Reading a minibinder interface through side-chain swaps

The target was PTS sugar transporter subunit IIA from Agrococcus, possibly a single domain of it: MTEAREGMTEESLVALNRDLPNKDAVLELLAQMFTDAGRAADSERILVGLRAREEEVSTAMGFGFAIPHTKSAAASRASVAYLELNQAIRWSDEQVGQVLSIIVPEDGADAHLNILAKLARKLIDEDFRDRLSSAETSAEVVELLDT

The starting design was a helical minibinder of 69 residues: SEDEEEEELLREFDELMEEYPGYSEFLRNLKNFIIFKLEDARDEEEYREALRAFRDLLEEITEEMRRRQ

Structure prediction before any mutation:
Amino acid sequence: MTEAREGMTEESLVALNRDLPNKDAVLELLAQMFTDAGRAADSERILVGLRAREEEVSTAMGFGFAIPHTKSAAASRASVAYLELNQAIRWSDEQVGQVLSIIVPEDGADAHLNILAKLARKLIDEDFRDRLSSAETSAEVVELLDT
Amino acid sequence: SEDEEEEELLREFDELMEEYPGYSEFLRNLKNFIIFKLEDARDEEEYREALRAFRDLLEEITEEMRRRQ
């Protein structure tokens, strides 16, 4: 399970074709995904962080995306998870069907900014968004996020 | 000054939202995130590093929008 996890994302951090009823359910699944992948020590602490960040300012980004994120002592290393919903859900004032979530360790401020910049650049690119929404396997998603 | 640099960065976001209306929601959300991160900075060094990173990000995003428009 812990072998060969060199990048910020991996196949175990990708969930496709999910049916979830609302934002909080998404945050719960994301926290569990990070913990199951060995990227966090405590799913409840990650979830608390994700919720707290969302309460300050929504992480909806437009184009049907949200980027819930947190800096947490429970995070073992900078990580990105991807979650695709079969049906968009309400996320503040927007409809969101694709979620890119970020966790970083407490001392990972530079990594947090670097990951955000990389994702923002990818998300503004319509070709990237089209490829991501068309991806059918976790491996395809990982490859897209790595390039 | 740092206040002047921050004001300039944020004004550029506003100008880009006018110039690229198809990206205005994305730019607004990113601008709000940047404001949050700059306010969260613990000291002047962290604040300056964040300003530089966000300036670089804005330049990259602007180039991408120009290429796609």
């Amino acid at each position: 399970m812990t072998e060969a996890r060199e990048g910020m994302t991996e196949e175990s951090l990708v969930a496709l074709n999910r049916d979830l009823p609302n934002k909080d359910a998404v945050l719960e699944l994301l926290a569990q995904m990070f913990t199951d992948a060995g990227r966090a020590a405590d799913s409840e602490r990650i979830l608390v962080g994700l919720r707290a960040r969302e309460e300050e300012v929504s992480t909806a980004m437009g184009f049907g995306f949200a980027i819930p994120h947190t800096k947490s002592a429970a995070a073992s290393r900078a990580s990105v998870a991807y979650l695709e919903l079969n049906q968009a859900i309400r996320w503040s004032d927007e409809q969101v069907g694709q979620v890119l979530s970020i966790i970083v360790p407490e001392d990972g401020a530079d990594a947090h900014l670097n990951i955000l910049a990389k994702l923002a650049r990818k998300l503004i690119d319509e070709d990237f968004r089209d490829r991501l929404s068309s991806a059918e396997t976790s491996a395809e998603v990982v490859e897209l996020l790595d390039t | 000054s740092e206040d002047e640099e921050e004001e300039e960065l944020l004004r550029e976001f506003d100008e880009l939202m006018e110039e690229y209306p198809g990206y205005s929601e994305f730019l607004r959300n990113l601008k709000n995130f940047i404001i949050f991160k700059l306010e969260d900075a613990r000291d002047e060094e962290e604040y300056r590093e964040a300003l530089r990173a966000f300036r670089d990000l804005l330049e990259e995003i602007t180039e991408e929008m120009r290429r796609r428009q």

The site on the target combined a loop, running from Val57 through Met61 and Phe63, with a helical stretch bearing Leu113, Leu116, Ala117, Ala120 and Ile124. Charged residues such as Arg53, Glu56, Glu94, Asp110, Arg121 and Asp125 lay around these nonpolar surfaces. The binder's second helix followed the loop, and its third lay along the helical stretch.

All structures and binding outcomes here were computed, and none was measured. Each trial was compared with the parent sequence, meaning the best design up to that point.

Trial 1 made the swap F33N, and the variant was predicted to bind better. The binder's Phe33, in the second helix, had rested against the target's His69 and Leu116. Asn33 instead formed hydrogen bonds with the target's Arg53 and the backbone of Ser58. Elsewhere, binder Lys37 gained a hydrogen bond to target His112, and binder Glu60 a salt bridge to target Arg121. A small amide probably suited this partly polar spot better than a ring that could not make those bonds. This variant became the parent sequence.

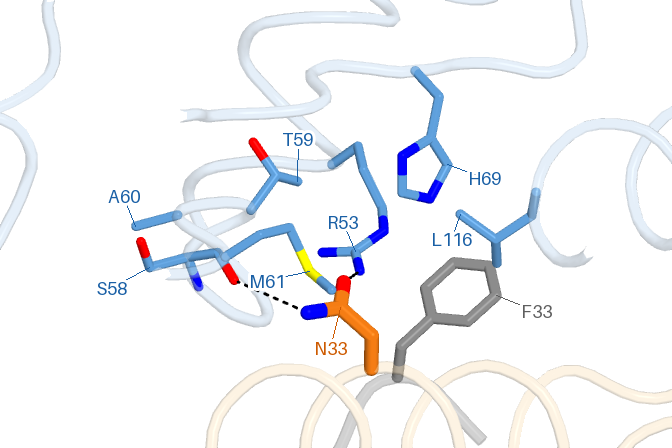
F33N, with the old side chain in gray, the new one in orange, and target residues including Arg53, Ser58, His69 and Leu116 in blue. Only one of the repeated predictions is pictured each time, with dashes for its possible hydrogen bonds; the discussion ignores those that don't recur across predictions.

Trial 2 tested N29F/L57I, and the predicted effect was negative. The binder's Asn29 had hydrogen-bonded to the target's Glu94 and Ala60 backbone. Phe29 traded those bonds for contact with Thr59, Met61, Ile67, His69 and Leu116. In the binder's third helix, Ile57 kept the leucine's contact with target Ala117 but missed Ala120, and binder Asn33 also lost its bond to Arg53. The ring may have disturbed the fit around the loop, but either swap could have been responsible. Neither was kept.

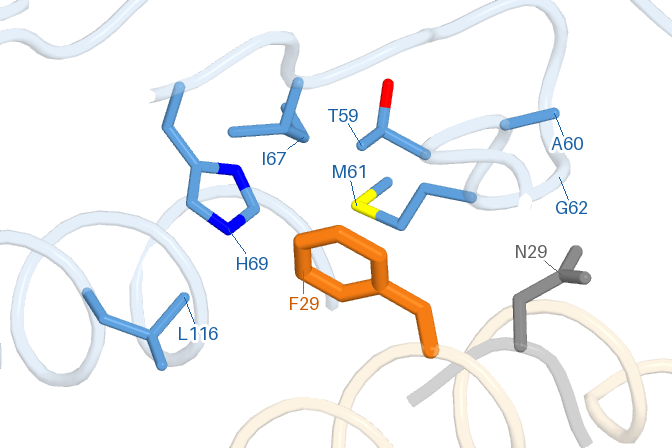
N29F beside the target's Thr59, Ala60, Met61, Ile67, His69 and Leu116.

In trial 3, I61V was predicted to bind worse and was dropped. Both isoleucine and valine at this third-helix position touched the target's Ile124, so the contacts did not explain the difference. Valine is one carbon smaller and may simply have covered that residue less well.

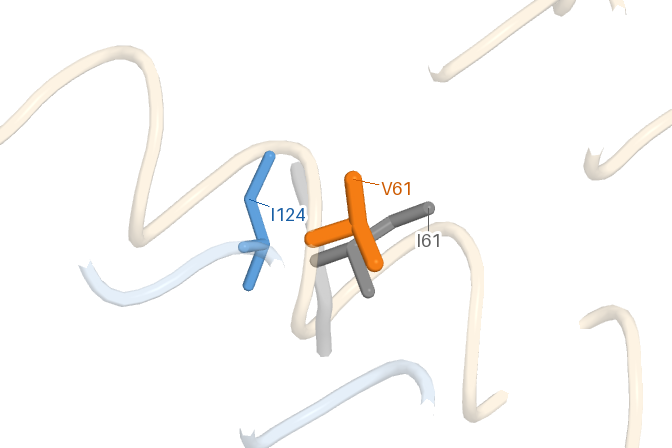
I61V next to the target's Ile124.

Trial 4 introduced N29D, with a strongly negative predicted effect. The variant could not be placed reliably on the target, so its contacts could not be read. Aspartate has nearly the shape of asparagine, but it is negatively charged and cannot donate a hydrogen bond. Facing the target's Glu94 and Ala60 backbone, it would plausibly have been repelled. The parent sequence stayed as it was.

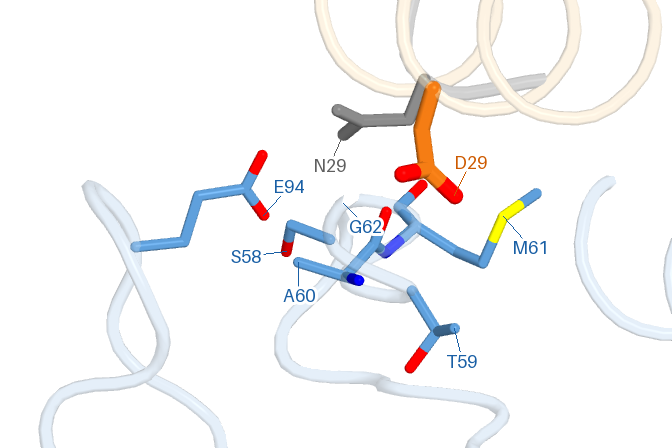
N29D, laid onto the earlier design's pose, near the target's Ala60, Met61 and Glu94.

For trial 5, the swap was L30V, which was predicted to bind far worse. Leu30, in the binder's second helix, had bridged the target's Met61 and Ala120, joining the loop to the helical stretch. The shorter valine reached only Met61, probably leaving a gap. Salt bridges from binder Arg28 to target Glu94 and from binder Arg68 to target Asp127 also disappeared. Leucine was retained.

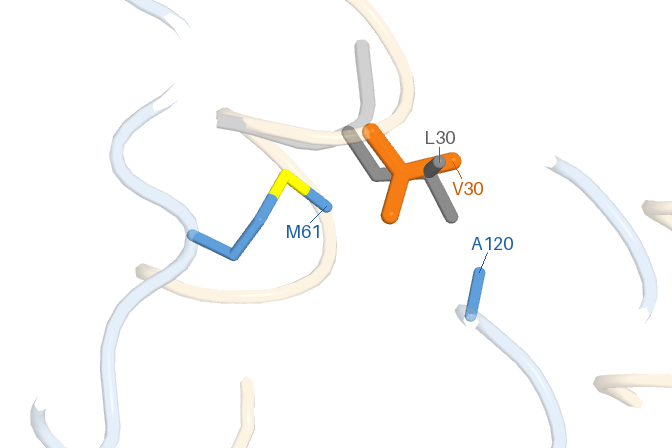
L30V with the target's Met61 and Ala120.

Trial 6 tried R42A, and predicted binding was essentially unchanged. Arg42, in a binder loop, had been near the target's Lys71, another positive charge, while alanine made no lasting contact. Any repulsion there was apparently too small to matter, and the swap was not adopted.

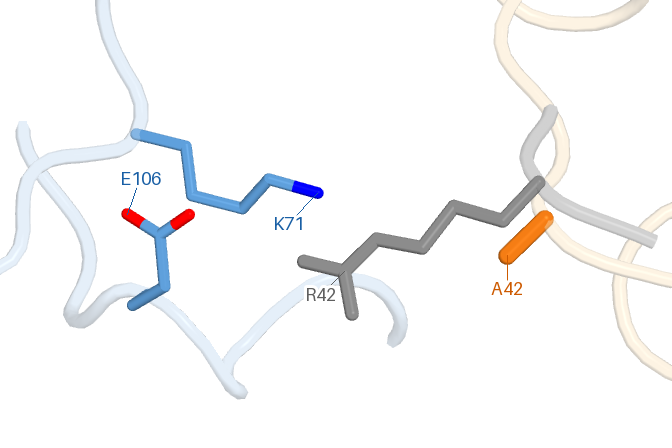
R42A near the target's Lys71 and Glu106.

Trial 7 returned to position 30 with L30Y, and the predicted effect was strongly negative. Tyrosine still touched the target's Met61 and Ala120, although the same salt bridges were lost as with valine and binder Glu64 left target Ile124. Touching the same partners did not guarantee the same fit. Taken with valine, this suggested a space matched to leucine, with little tolerance for a shorter chain or a bulky, polar-tipped ring. Leu30 stayed.

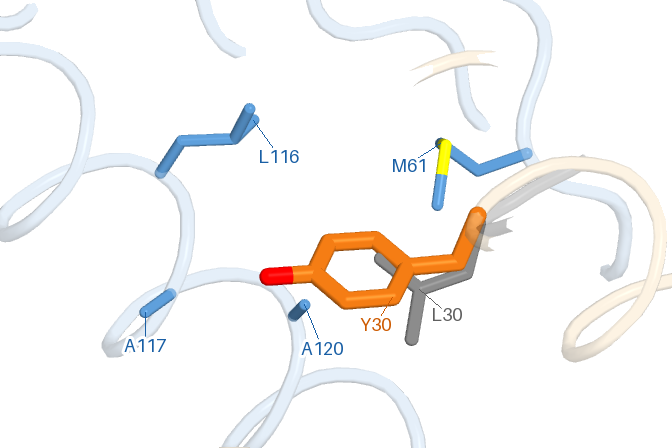
L30Y among the target's Met61, Leu116, Ala117 and Ala120.

In trial 8, F26I was predicted to bind much worse. The binder's Phe26, early in the second helix, had nestled among the target's Met61, Phe63, Ala120, Leu123 and Ile124. Isoleucine kept Phe63, Leu123 and Ile124 but lost Met61 and Ala120, so it seemed too small to span this hydrophobic patch. It was discarded.

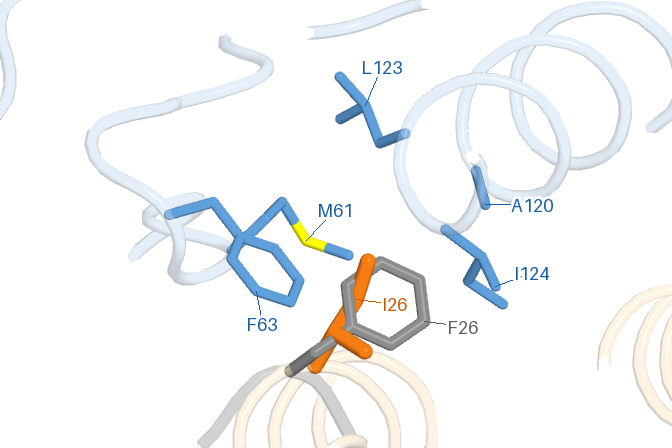
F26I among the target's Met61, Phe63, Ala120, Leu123 and Ile124.

Trial 9 placed F26M at the same position, and it too was predicted to bind far worse. Although long and flexible, methionine missed the target's Met61 and Ala120 just as isoleucine had. Nonpolar character alone was evidently not enough, and the breadth of the flat ring was probably what filled the patch. The parent sequence kept Phe26.

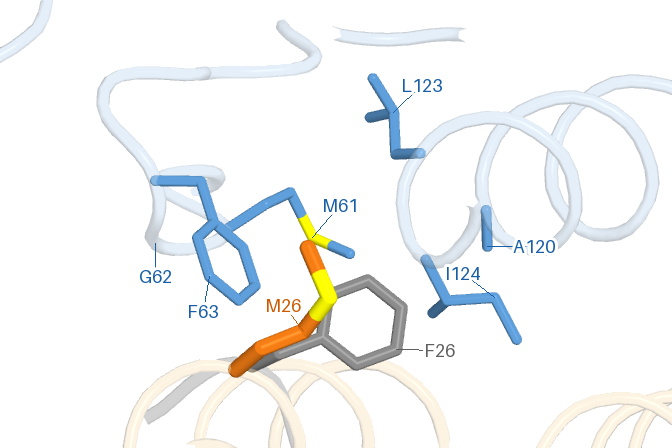
F26M with the target's Met61, Phe63, Ala120, Leu123 and Ile124.

Trial 10 paired two third-helix swaps, E49L/E64S, and the predicted effect was neutral. The binder's Glu49 had been close to the target's Asp110, and its Glu64 had leaned on Ile124 near Asp125. Both like-charge pairings were removed, but Leu49 only grazed Asp110 and Leu113, and Ser64 hardly reached Ile124. Relief of repulsion may have been offset by lost contact, or neither may have mattered much. The pair was not carried forward.

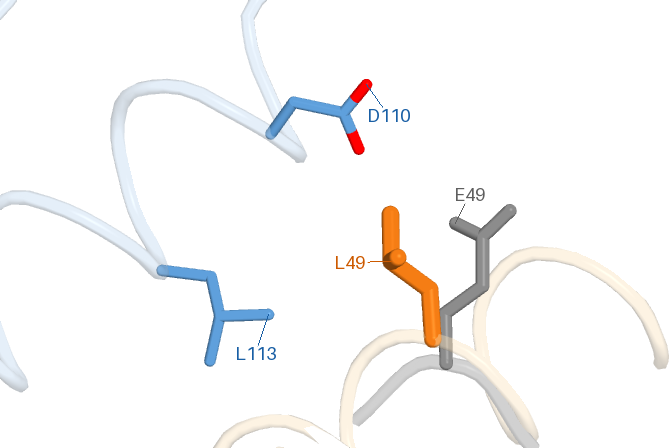
E49L beside the target's Asp110 and Leu113.

Trial 11 combined Y23W/R68Q, which was predicted to bind far worse. In a binder loop, Trp23 met the target's Phe63 and Ile124, as tyrosine had. At the end of the third helix, Gln68 replaced the arginine's salt bridges to target Asp125 and Asp127 with a hydrogen bond to the Ile124 backbone. Either the larger ring or the change at 68 could have been the cause, and both swaps were set aside.

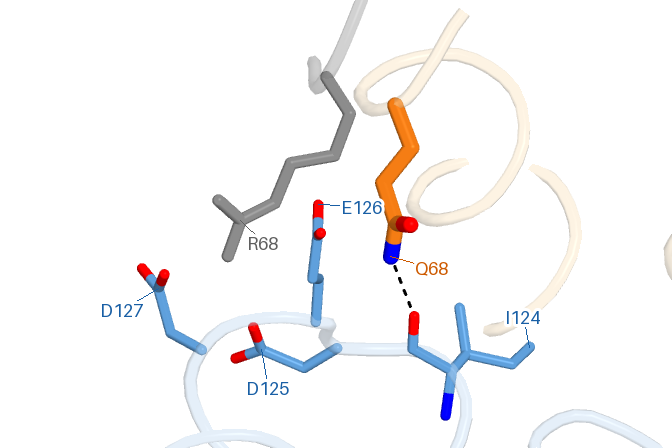
R68Q near the target's Ile124, Asp125, Glu126 and Asp127.

In trial 12, R68N alone left predicted binding about level. Asparagine also gave up the salt bridges, and it only brushed the target's Ile124 and Glu126. Those bridges therefore seemed dispensable. This cast suspicion on Trp23 in the previous trial without settling the matter, since glutamine and asparagine made different contacts. The parent sequence was unchanged.

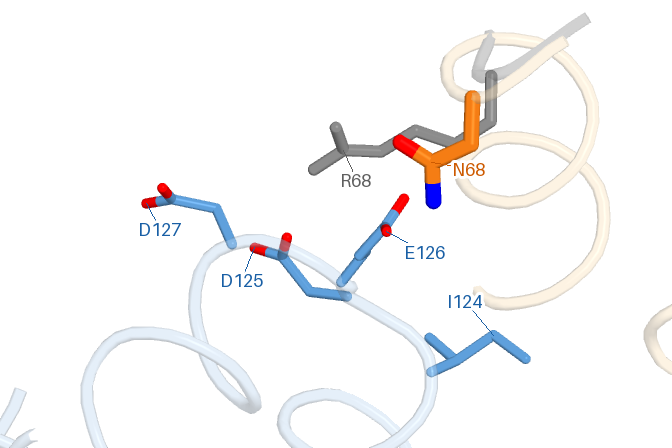
R68N near the target's Ile124, Asp125, Glu126 and Asp127.

Trial 13 made the swap A50S, with no appreciable predicted effect. Ala50, in the binder's third helix, had lain against the target's Leu113, and serine made only glancing contact with it. That small nonpolar contact probably contributed little. Alanine remained.

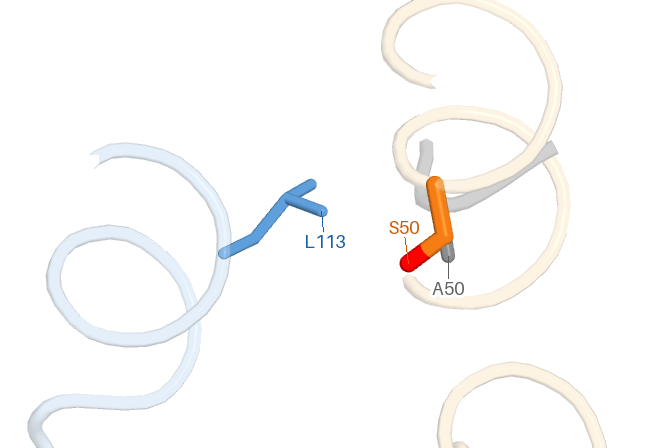
A50S next to the target's Leu113.

Trial 14 tested E39K/E49Y, and the predicted effect was positive. Neither glutamate nor lysine at 39, in the binder's second helix, held a steady contact with the target. At 49, tyrosine removed the negative charge near target Asp110, lay against Asp110 and Leu113, and hydrogen-bonded to Asn114. A ring with a hydroxyl suits such a mixed surface and reached further than leucine had. However, both swaps made the binder less negative near acidic target residues, so neither could take sole credit. Both entered the parent sequence.

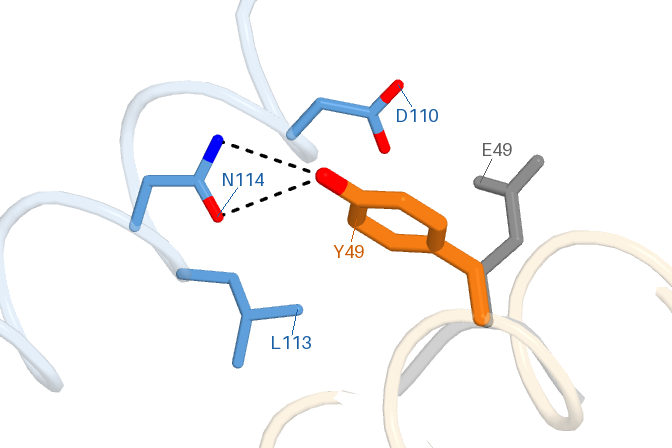
E49Y with the target's Asp110, Leu113 and Asn114.

In trial 15, N29G was predicted to bind better. Glycine gave up the asparagine's hydrogen bonds and scarcely touched the target's Ala60 and Met61. Other contacts shifted: binder Asn32 met target Val57, Asn33 met Leu116, and Lys39 formed a salt bridge with Glu56, while Tyr49 lost its bond to Asn114. Removing the side chain may have let the helix settle against the loop, a reading compatible with the earlier results for bulky phenylalanine and charged aspartate. The swap joined the parent sequence.

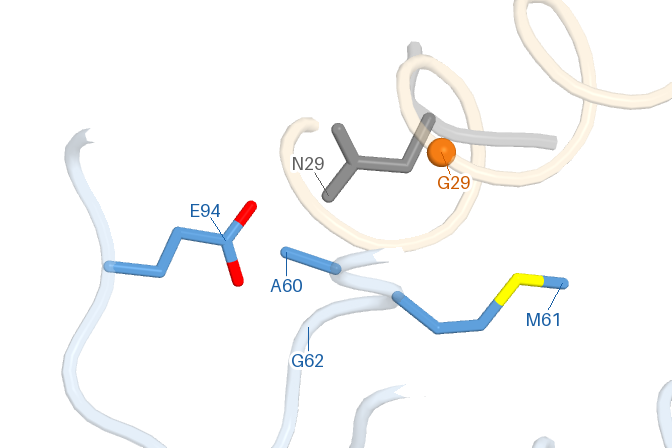
N29G beside the target's Ala60, Met61, Gly62 and Glu94.

Trial 16 introduced L57G, and the predicted effect was strongly negative. The binder's Leu57 had covered the target's Ala117, Ala120 and Arg121, whereas glycine made no stable contact. Binder Ala53 also lost target Leu113, and binder Asn33 and Phe54 lost Leu116. Here glycine probably left a cavity over the small target alanines, and it may also have destabilized the helix. Leucine was kept.

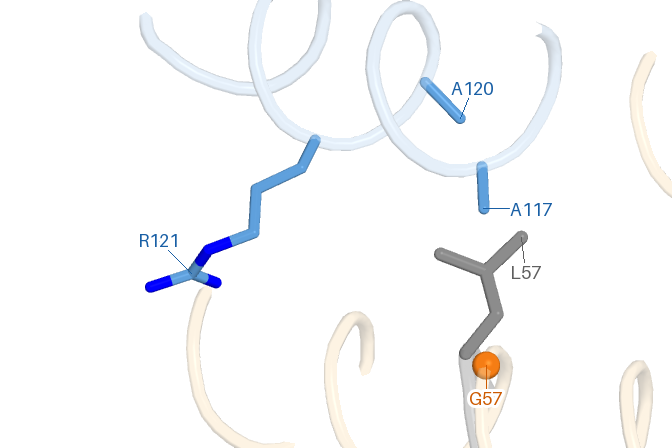
L57G facing the target's Ala117, Ala120 and Arg121.

The best design overall came from trial 15 and carried N29G/F33N/E39K/E49Y. It was predicted to bind far better than the starting design, with a confidently modelled interface. Its sequence was: SEDEEEEELLREFDELMEEYPGYSEFLRGLKNNIIFKLKDARDEEEYRYALRAFRDLLEEITEEMRRRQ

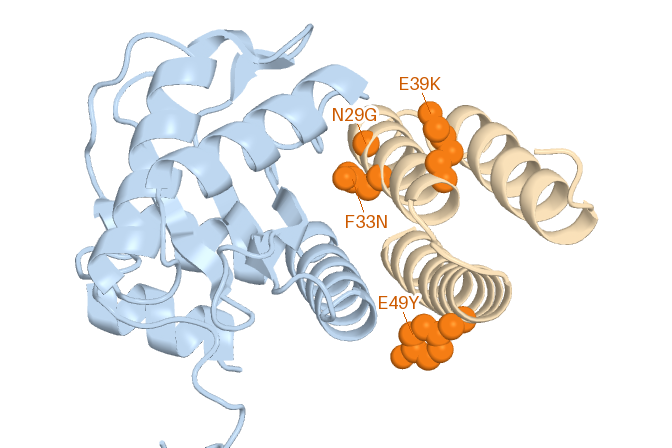
The whole final complex, with the target in pale blue, the binder in pale orange, and side chains that differ from the start as orange spheres.

For this target, the predictions favored a closely fitted hydrophobic core. The binder needed phenylalanine at 26 across the target's Met61, Phe63, Ala120, Leu123 and Ile124, leucine at 30 between Met61 and Ala120, leucine at 57 over Ala117 and Ala120, and isoleucine at 61 against Ile124. Around that core, they favored glycine at 29 beside the target loop, asparagine at 33 near Arg53, and the pair of Lys39 near Glu56 and Tyr49 on Leu113. Binder positions 42, 50 and 68 appeared more forgiving. The predictions argued against shrinking any of those core side chains, placing tyrosine at 30 or putting a negative charge at 29, and, less certainly, against large rings such as phenylalanine at 29 or tryptophan at 23.